Researcher: What is the target, and where does the binder sit? The sequences are these.

Target: MLSALNTARRSDGQGPLVISESLCRAALSHARDLAGQGLVGHRGTDGSTPAMRAPRTGFDGRVLGEVVARAPDHEVSVLRDWLDQPESRAVLLDPQARQMGVARHVTPDGMGWWVLLVGTGGDQG
Starting nanobody: QVQLVESGGGLVQPGGSLRLSCAASRSLSTRSEHGWYRQAPGKERESVASHDGKGGTYYADSVKGRFTISRDNAKNTVYLQMNSLKPEDTAVYYCTTDDEGETDGSWGQGTQVTVSS

Predicted complex (target, then binder):
């Protein structure tokens, strides 16, 4: 995921992202919540937003955006689909983004719930 | 950030019905997510119903078959139809909207629903 997204960012004239473990943990927590809801959305069942969830796992920067998907287990398709949607593409290509976290939760039916977060100023100050 | 105004709350007897409305201050995308949450005294806020803007809906187990979320894009309004109300449904109800790329989301001020004899 990271390498493919950084290739797309470079082609768009943007700087590279680095992995934030804190954002990965926040992404995984939300992916599990989405699986429980059976929806593809940004609100948790507790009413939480991406900005509320990221600090819970220790991310100390600013969350710039979140993209979500429900898809069979294939990350290349998921990234392509996000980059093909203008709103999701704007999140992934945000000029201010410096860190990312991504997670996938797979339910017993083989469906993947994907969450990717982008942020700035985190983990590295 | 969009402003949200809830209305339609009030006092109702058990078994009664209410329709909550949530009016947005500007046009909402057809892809916008919408939700209703509630908070009873001494409890944490919980999801009641959500619409993902793609035709998918979620209902908490405690309200399935009794509550229906809907939206009217022409009026920029989201609704919660509440039927067969129980005392356990007593809470402040909040609506939400979220667009792709928003990280803080939007909340309404809330509307009180009280189910009591």
């Amino acid at each position: 995921m990271l390498s493919a997204l950084n290739t797309a960012r470079r082609s768009d004239g943007q700087g590279p992202l680095v992995i934030s473990e804190s954002l990965c943990r926040a992404a995984l927590s939300h992916a599990r919540d989405l699986a429980g809801q059976g929806l593809v959305g940004h609100r948790g069942t507790d009413g939480s937003t991406p900005a509320m969830r990221a600090p819970r796992t220790g991310f100390d920067g600013r969350v710039l955006g979140e993209v979500v998907a429900r898809a069979p287990d294939h990350e290349v398709s998921v990234l392509r689909d996000w980059l093909d949607q203008p709103e999701s593409r704007a999140v992934l290509l945000d000029p201010q983004a410096r860190q990312m976290g991504v997670a996938r939760h797979v339910t017993p039916d083989g469906m993947g719930w994907w969450v990717l977060l982008v942020g700035t100023g985190g983990d590295q100050g | 950030q969009v402003q949200l105004v809830e209305s339609g709350g009030g006092l109702v007897q058990p078994g009664g019905s209410l329709r909550l409305s949530c009016a947005a201050s500007r046009s909402l995308s057809t892809r916008s997510e919408h939700g209703w949450y509630r908070q009873a005294p001494g409890k944490e806020r919980e999801s009641v119903a959500s619409h993902d803007g793609k035709g998918g809906t979620y209902y908490a187990d405690s309200v399935k078959g009794r509550f229906t979320i809907s939206r009217d894009n022409a009026k920029n309004t989201v609704y919660l139809q509440m039927n067969s109300l129980k005392p356990e449904d007593t809470a402040v109800y909040y609506c939400t909207t979220d667009d792709e790329g928003e990280t803080d989301g939007s909340w309404g001020q809330g509307t009180q629903v009280t189910v009591s004899s």

Modeller: It is a putative transmembrane protein from Alphaproteobacteria, and the sequence may be only one domain of it. The binder is a nanobody, numbered sequentially along the chain. The site centres on a glycine-rich target loop from Gly38 to Thr49, with Arg43 as its positive charge. Beside it lie a strand, Val63 to Val68, and helical residues including Glu87 and Ser88. All structures and outcomes here are model predictions; nothing has been measured in an experiment.

Researcher: The first design changes Lys54Asp in CDR2 with Asp98Ala and Asp104Glu in CDR3. Lys54 grazes target Val40, Asp98 forms a salt bridge with target Arg43, and Asp104 lightly touches Thr49 and Ala51. What happens?

Modeller: Predicted affinity falls sharply, and the model can't place the binder with confidence. Alanine has no charge to pair with Arg43, which probably hurts, though the three changes can't be separated. The starting design remains the incumbent.

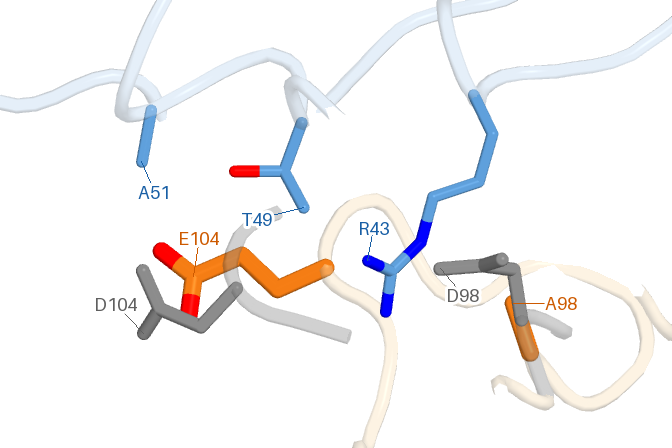
Asp98Ala and Asp104Glu laid onto the earlier pose, old side chains gray and new ones orange, near target Arg43, Thr49 and Ala51 in blue. In every panel, a dashed line is a polar contact in that particular model; a bond that most other predictions lack is treated as absent in the text.

Researcher: Next, Gly101Phe alone. This CDR3 glycine lightly touches target Leu64, Gly65, Glu66 and Val91. Does an aromatic ring fit there?

Modeller: The predicted effect is strongly negative, again without a reliable pose. The likely reason is size: phenylalanine puts a large ring where the incumbent has no side chain. The incumbent stays.

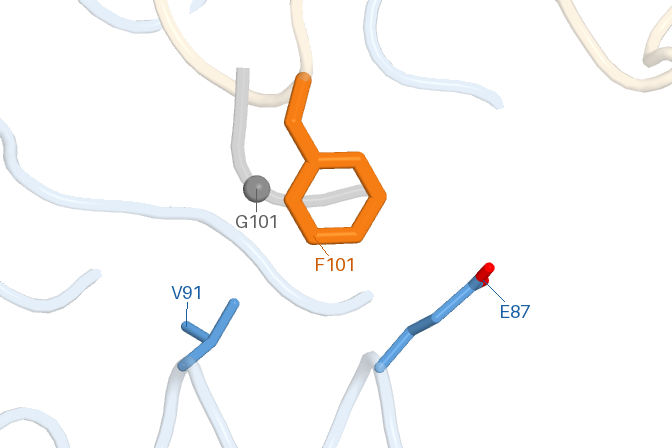
Gly101Phe, with target Glu87 and Val91.

Researcher: The next design combines Arg31His in CDR1 with Glu100Gln and Thr103Arg in CDR3. Arg31 has a salt bridge with target Glu87. Glu100 hydrogen-bonds to His42 and Ser88, while Thr103 lies against Val63, Leu64 and Gly65 and makes backbone hydrogen bonds to Thr49 and Ala51.

Modeller: This is predicted to destabilize the complex badly, and no dependable pose remains. A long, charged arginine is probably a poor substitute for a small threonine beside Val63 and Leu64, but the blame can't be divided among the three. The incumbent is unchanged.

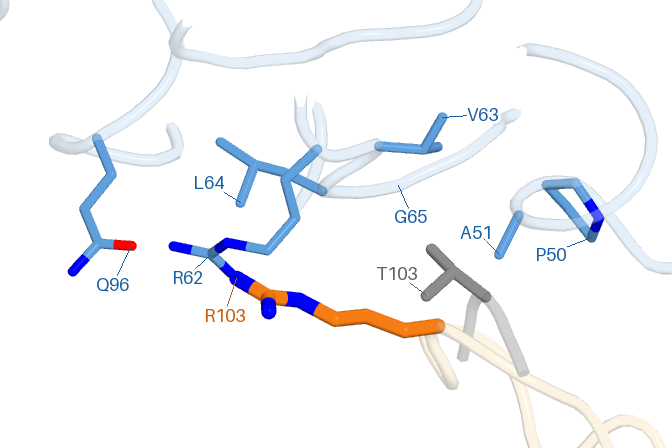
Thr103Arg laid onto the earlier pose, with target residues including Pro50, Ala51, Val63, Leu64 and Gly65.

Researcher: Now Glu33Asn in CDR1, with Glu100His and Ser106Tyr in CDR3. Glu33 sits against target Gly41 and His42 and hydrogen-bonds to the His42 backbone; Glu100 is as before; the backbone of Ser106 bonds to Arg43.

Modeller: Predicted binding is reduced, plainly but less drastically, and this time there is a pose to read. Asn33 bonds to the Val40 backbone instead, His100 touches only Glu87, and Tyr106 keeps the backbone bond to Arg43. Elsewhere, Asp98 swaps its Arg43 salt bridge for His42, and Thr103 loses its backbone pairing with Ala51. The lost salt bridge may explain part of the drop. The incumbent holds.

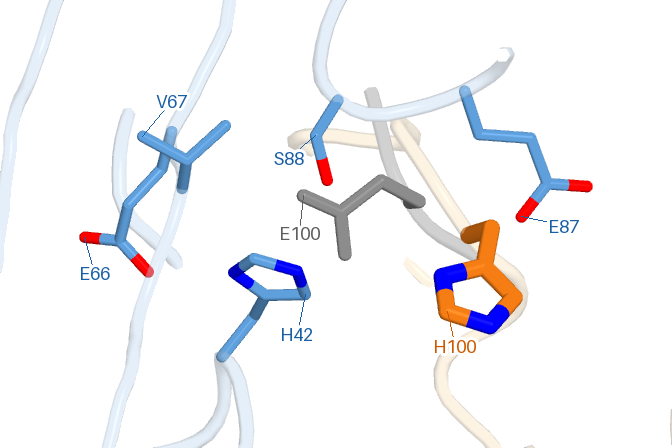
Glu100His, with target His42, Glu66, Val67, Glu87 and Ser88.

Researcher: What about Arg31Lys, Gly101Phe and Asp104Gln together? Arg31 pairs with target Glu87, Gly101 brushes the strand, and Asp104 grazes Thr49 and Ala51.

Modeller: The modelled interaction gets much weaker, with no trustworthy placement. Gly101Phe alone already gave a loss of this size, so its bulk could account for the result. That leaves the lysine and glutamine unjudged, and the incumbent in place.

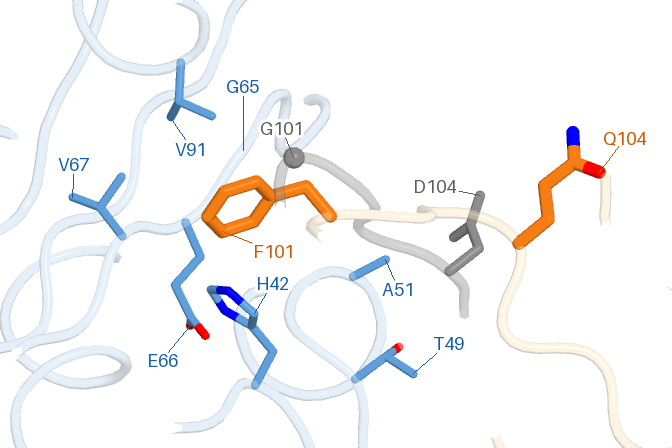
Gly101Phe and Asp104Gln laid onto the earlier pose, with target residues including Thr49, Ala51, Gly65, Glu66 and Val91.

Researcher: The next design changes Asp52Ser and Thr57Ile in CDR2 and Asp98Asn in CDR3. Asp52 rests on target Leu39, Thr57 grazes it, and Asp98 has the salt bridge with Arg43.

Modeller: Predicted affinity rises, a plain gain, and all three changes carry forward in a new incumbent. Ser52 stays on Leu39 and adds a hydrogen bond to the Val40 backbone. Ile57 lightly touches Gln37, Gly38 and Leu39, and Asn98 hydrogen-bonds to Arg43 while also meeting His42. Glu33 gains a bond to the Arg43 backbone and Gly55 pairs with the Val40 backbone, while Tyr58 leaves Leu39. The extra hydrogen bonds probably help, but no single change earns the credit.

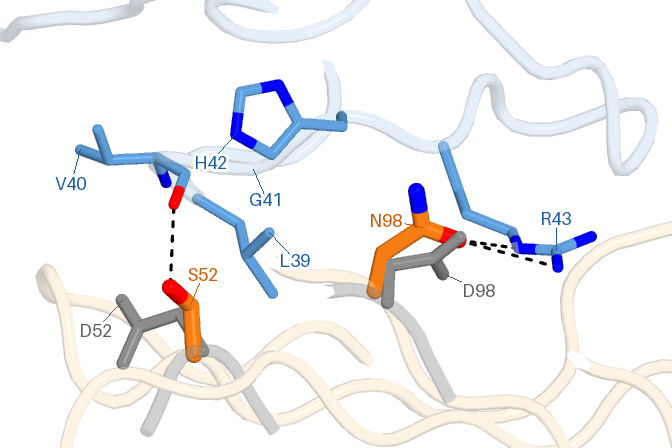
Asp52Ser and Asp98Asn, with target Leu39, Val40, Gly41, His42 and Arg43.

Researcher: Then Asn98Asp, alone, returns that position to its starting residue. Asn98 now touches target His42 and Arg43 and hydrogen-bonds to Arg43.

Modeller: Predicted binding is improved again, plainly. Asp98 regains the salt bridge with Arg43. Glu100 also pairs backbone to backbone with Glu66, and Thr103 reaches Pro50. A negative charge likely suits Arg43 better than a neutral amide. The new incumbent keeps Ser52 and Ile57, with Asp98 restored.

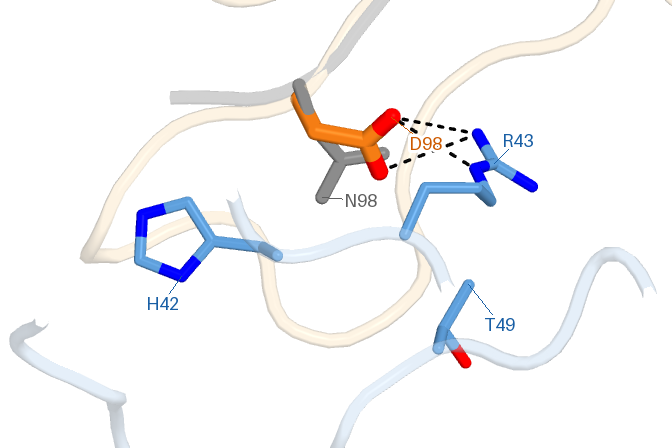
Asn98Asp, with target His42, Arg43 and Thr49.

Researcher: Tyr58Thr, also in CDR2, comes next. Tyr58 lies against target Gln37 and Thr45. Is the ring needed?

Modeller: Apparently so: the predicted effect is negative, and large. Thr58 only skims Gln37 and Leu39. Arg31 gains contacts with Gln85 and Glu87, but Ser47 leaves Thr45, and the Glu33 bond to Arg43 and the Gly55 pairing with Val40 disappear. Threonine is probably too small to replace the aromatic surface. The incumbent stands.

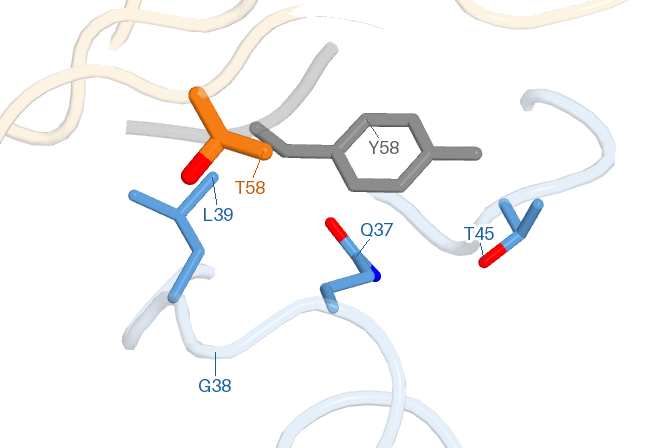
Tyr58Thr, with target Gln37, Gly38, Leu39 and Thr45.

Researcher: Now Ile57Thr in CDR2, with Asp99Asn and Asp104Val in CDR3. All three make only light contacts: Ile57 with target Gln37, Gly38 and Leu39, Asp99 with His42, and Asp104 with Thr49 and Ala51.

Modeller: Predicted affinity drops a long way, and the pose is lost. Such slight contacts don't explain so large a fall, and the design can't say which change matters. The incumbent keeps Ile57.

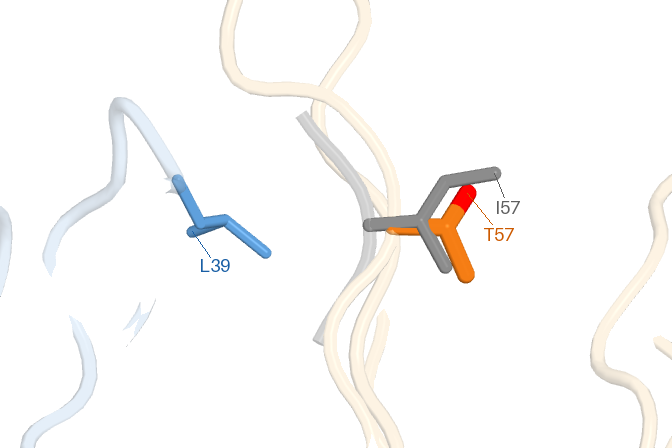
Ile57Thr laid onto the earlier pose, with target Leu39.

Researcher: Consider Gly56Leu in CDR2 with Glu100Tyr and Ser106Tyr in CDR3. Gly56 brushes target Gly38 and Leu39. Glu100 hydrogen-bonds to Ser88, pairs with the Glu66 backbone and touches His42 and Val67. Ser106 bonds to Arg43 through its backbone.

Modeller: This is predicted to destabilize the complex severely, leaving no credible pose. All three new side chains are larger, so crowding is a reasonable suspicion, but the shares are unknown. The incumbent is retained.

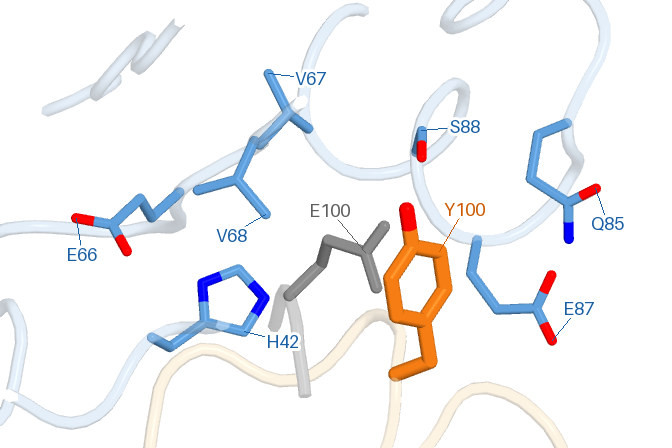
Glu100Tyr laid onto the earlier pose, with target residues including His42, Glu66, Val67, Glu87 and Ser88.

Researcher: Next are Ser52Ile, Asp98Asn and Asp99Arg. Ser52 touches target Leu39 and bonds to the Val40 backbone, Asp98 has its salt bridge with Arg43, and Asp99 grazes His42.

Modeller: Predicted binding is greatly reduced, with the binder's position unresolved. Isoleucine can't make serine's side-chain hydrogen bond, a probable cost. Asn98 was weaker than aspartate when tested alone, but by less than this. The incumbent remains.

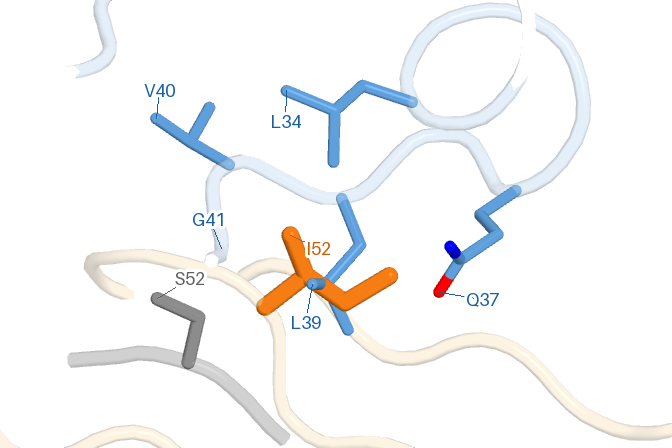
Ser52Ile laid onto the earlier pose, with target residues including Gln37, Leu39, Val40 and Gly41.

Researcher: How about Arg31Leu in CDR1, Gly55Tyr in CDR2 and Asp104Ser in CDR3? Arg31 has a salt bridge with target Glu87, bonds to Ser88 and touches Gln85. Gly55 pairs with the Val40 backbone, and Asp104 grazes Thr49 and Ala51.

Modeller: The modelled interaction gets far weaker, and no pose can be relied on. Leucine has no charge for Glu87, which likely contributes, though the tyrosine and serine are equally under suspicion. No change is kept.

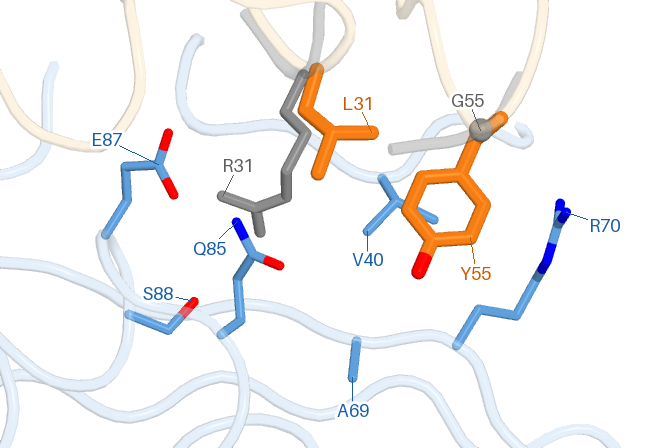
Arg31Leu and Gly55Tyr laid onto the earlier pose, with target residues including Val40, Gln85, Glu87 and Ser88.

Researcher: A single change now, His51Glu in CDR2. His51 only grazes target Leu39.

Modeller: Predicted binding is essentially unchanged. Glu51 touches Leu39 just as lightly, and Glu33 also comes to rest on Leu39. With so little contact at stake, the position probably has little influence. The incumbent keeps His51.

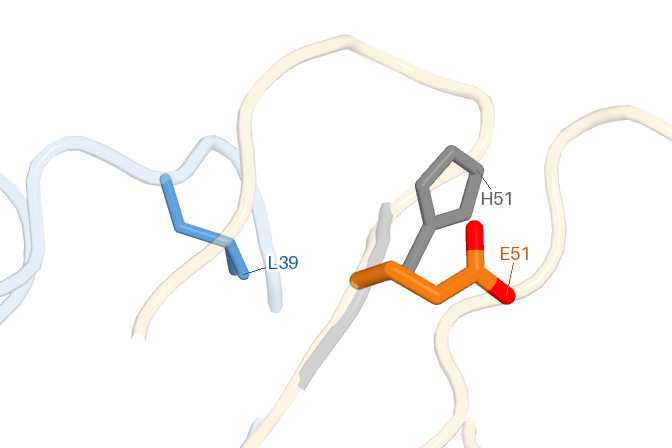
His51Glu, with target Leu39.

Researcher: And its neighbour, Ser50Trp? Ser50 also makes only a light contact with target Leu39.

Modeller: Here predicted affinity falls heavily. Trp50 lies on Arg43, but Arg31 loses Gln85 and its bond to Ser88, and Glu33 loses its bond to the Arg43 backbone. The large ring probably disturbs neighbours that matter more than its own new contact. The incumbent survives.

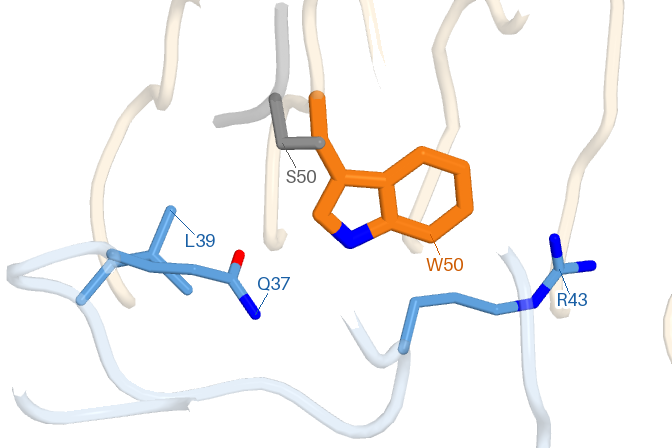
Ser50Trp, with target Gln37, Leu39 and Arg43.

Researcher: Glu100Tyr returns, this time alone. Glu100 still bonds to target Ser88, pairs with the Glu66 backbone and touches His42 and Val67.

Modeller: The predicted effect is strongly negative, and the pose dissolves. So this change is enough by itself for a large loss. Tyrosine is bulkier and lacks glutamate's charge, either of which could be responsible. Glu100 stays in the incumbent.

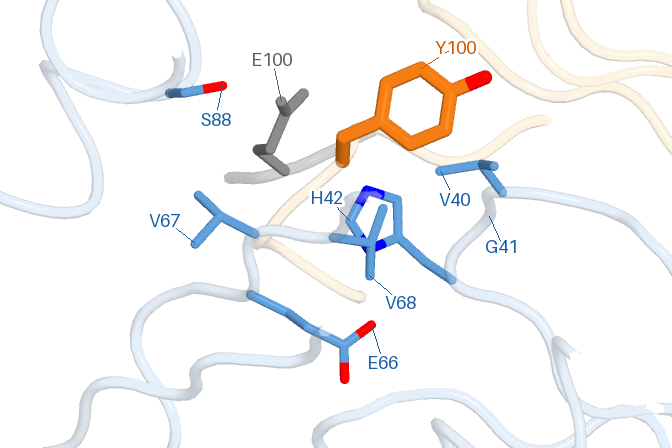
Glu100Tyr laid onto the earlier pose, with target residues including His42, Glu66, Val67 and Ser88.

Researcher: Then Ser50Val, Thr96Asp and Thr103Ile. Ser50 grazes target Leu39 and Thr96 sits on Arg43. Thr103 touches Pro50, Val63, Leu64 and Gly65, bonds to the Val63 backbone through its side chain, and makes backbone bonds to Thr49 and Ala51.

Modeller: This is predicted to destabilize the complex by a wide margin, with no firm placement. Isoleucine lacks the hydroxyl that threonine offers Val63, a plausible part of the loss. Aspartate near Arg43 sounds favourable, so charge alone doesn't explain the result. The incumbent is kept.

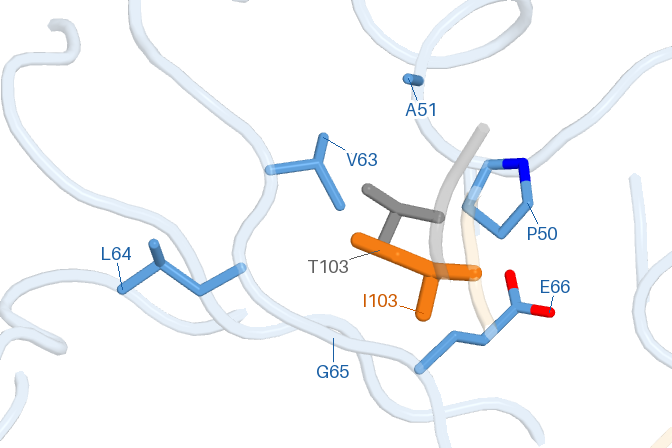
Thr103Ile, with target residues including Pro50, Ala51, Val63, Leu64 and Gly65.

Researcher: Next, three CDR3 changes: Glu100Ile, Gly105Tyr and Ser106Thr. Glu100 has the contacts just described, Gly105 brushes target Arg43 and Thr49, and the backbone of Ser106 bonds to Arg43.

Modeller: Predicted binding is much reduced, and the pose can't be trusted. Isoleucine can't hydrogen-bond to Ser88 through its side chain, which probably matters; the other two changes remain unresolved. The incumbent is untouched.

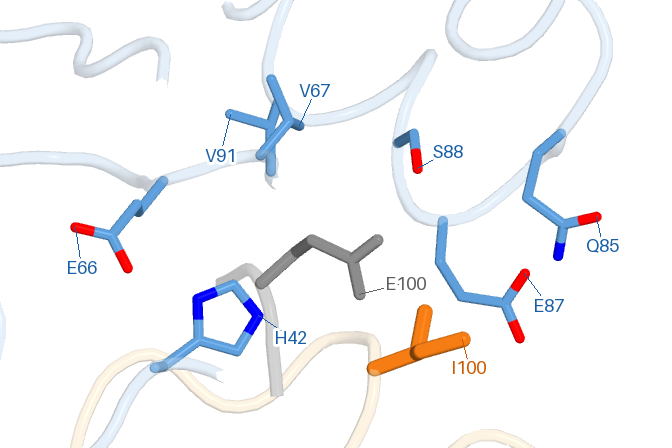
Glu100Ile laid onto the earlier pose, with target residues including His42, Glu66, Val67, Glu87 and Ser88.

Researcher: And Ser52Val, Thr96Asp and Asp98Phe? Ser52 bonds to the target Val40 backbone, Thr96 rests on Arg43, and Asp98 forms the salt bridge there.

Modeller: Predicted affinity collapses, with no convincing pose. Phenylalanine can't form a salt bridge with Arg43, a likely contributor, but the effects aren't separated. The incumbent stands.

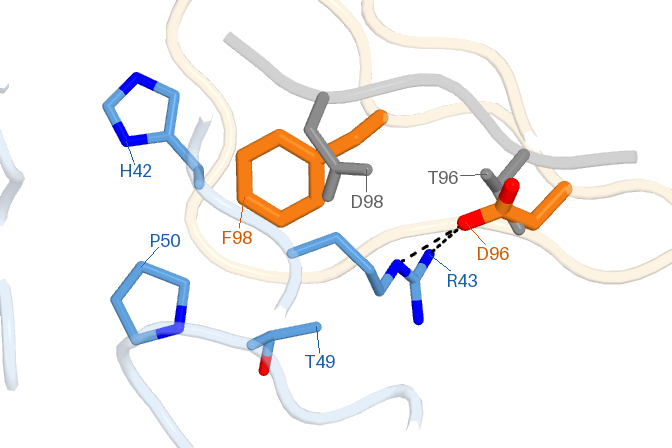
Thr96Asp and Asp98Phe, with target His42, Arg43, Thr49 and Pro50.

Researcher: Which design is best overall, then?

Modeller: The one made by Asn98Asp. It differs from the start only by Asp52Ser and Thr57Ile, and its predicted affinity is far higher.

Best design: QVQLVESGGGLVQPGGSLRLSCAASRSLSTRSEHGWYRQAPGKERESVASHSGKGGIYYADSVKGRFTISRDNAKNTVYLQMNSLKPEDTAVYYCTTDDEGETDGSWGQGTQVTVSS

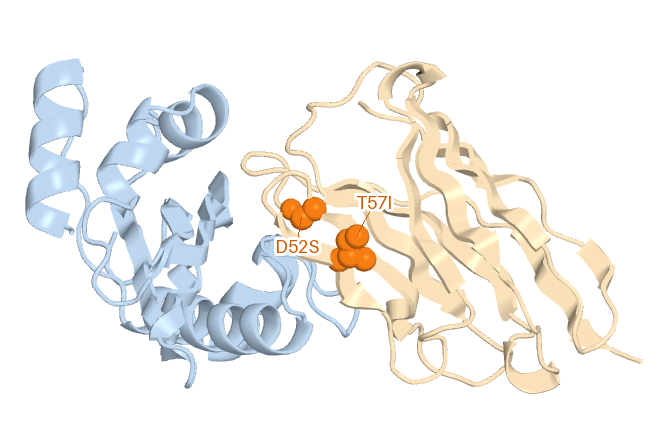
The whole complex, target pale blue and binder pale orange, with the changed side chains at positions 52 and 57 as orange spheres.

Researcher: What does this target want from a binder?

Modeller: The predictions favor a negative side chain at 98, facing target Arg43: aspartate beats asparagine in a direct comparison. They also favor glutamate at 100, near Ser88 and Glu66. Tyrosine there is costly alone, and glutamine, histidine and isoleucine appear only in losing combinations.

In CDR2, position 58 needs aromatic surface against Gln37 and Thr45. A small polar serine at 52 suits Leu39 and the Val40 backbone, and isoleucine at 57 accompanies it in the best design, but their separate contributions are unknown. Position 51 tolerates either histidine or glutamate.

Bulk is the clearest thing to avoid: phenylalanine at 101 and tryptophan at 50 each bring a large predicted loss alone. Keeping arginine at 31, opposite Glu87, and threonine at 103, along the strand, is sensible but less certain, because their replacements were always tested alongside other changes. The same doubt covers 96 and 104.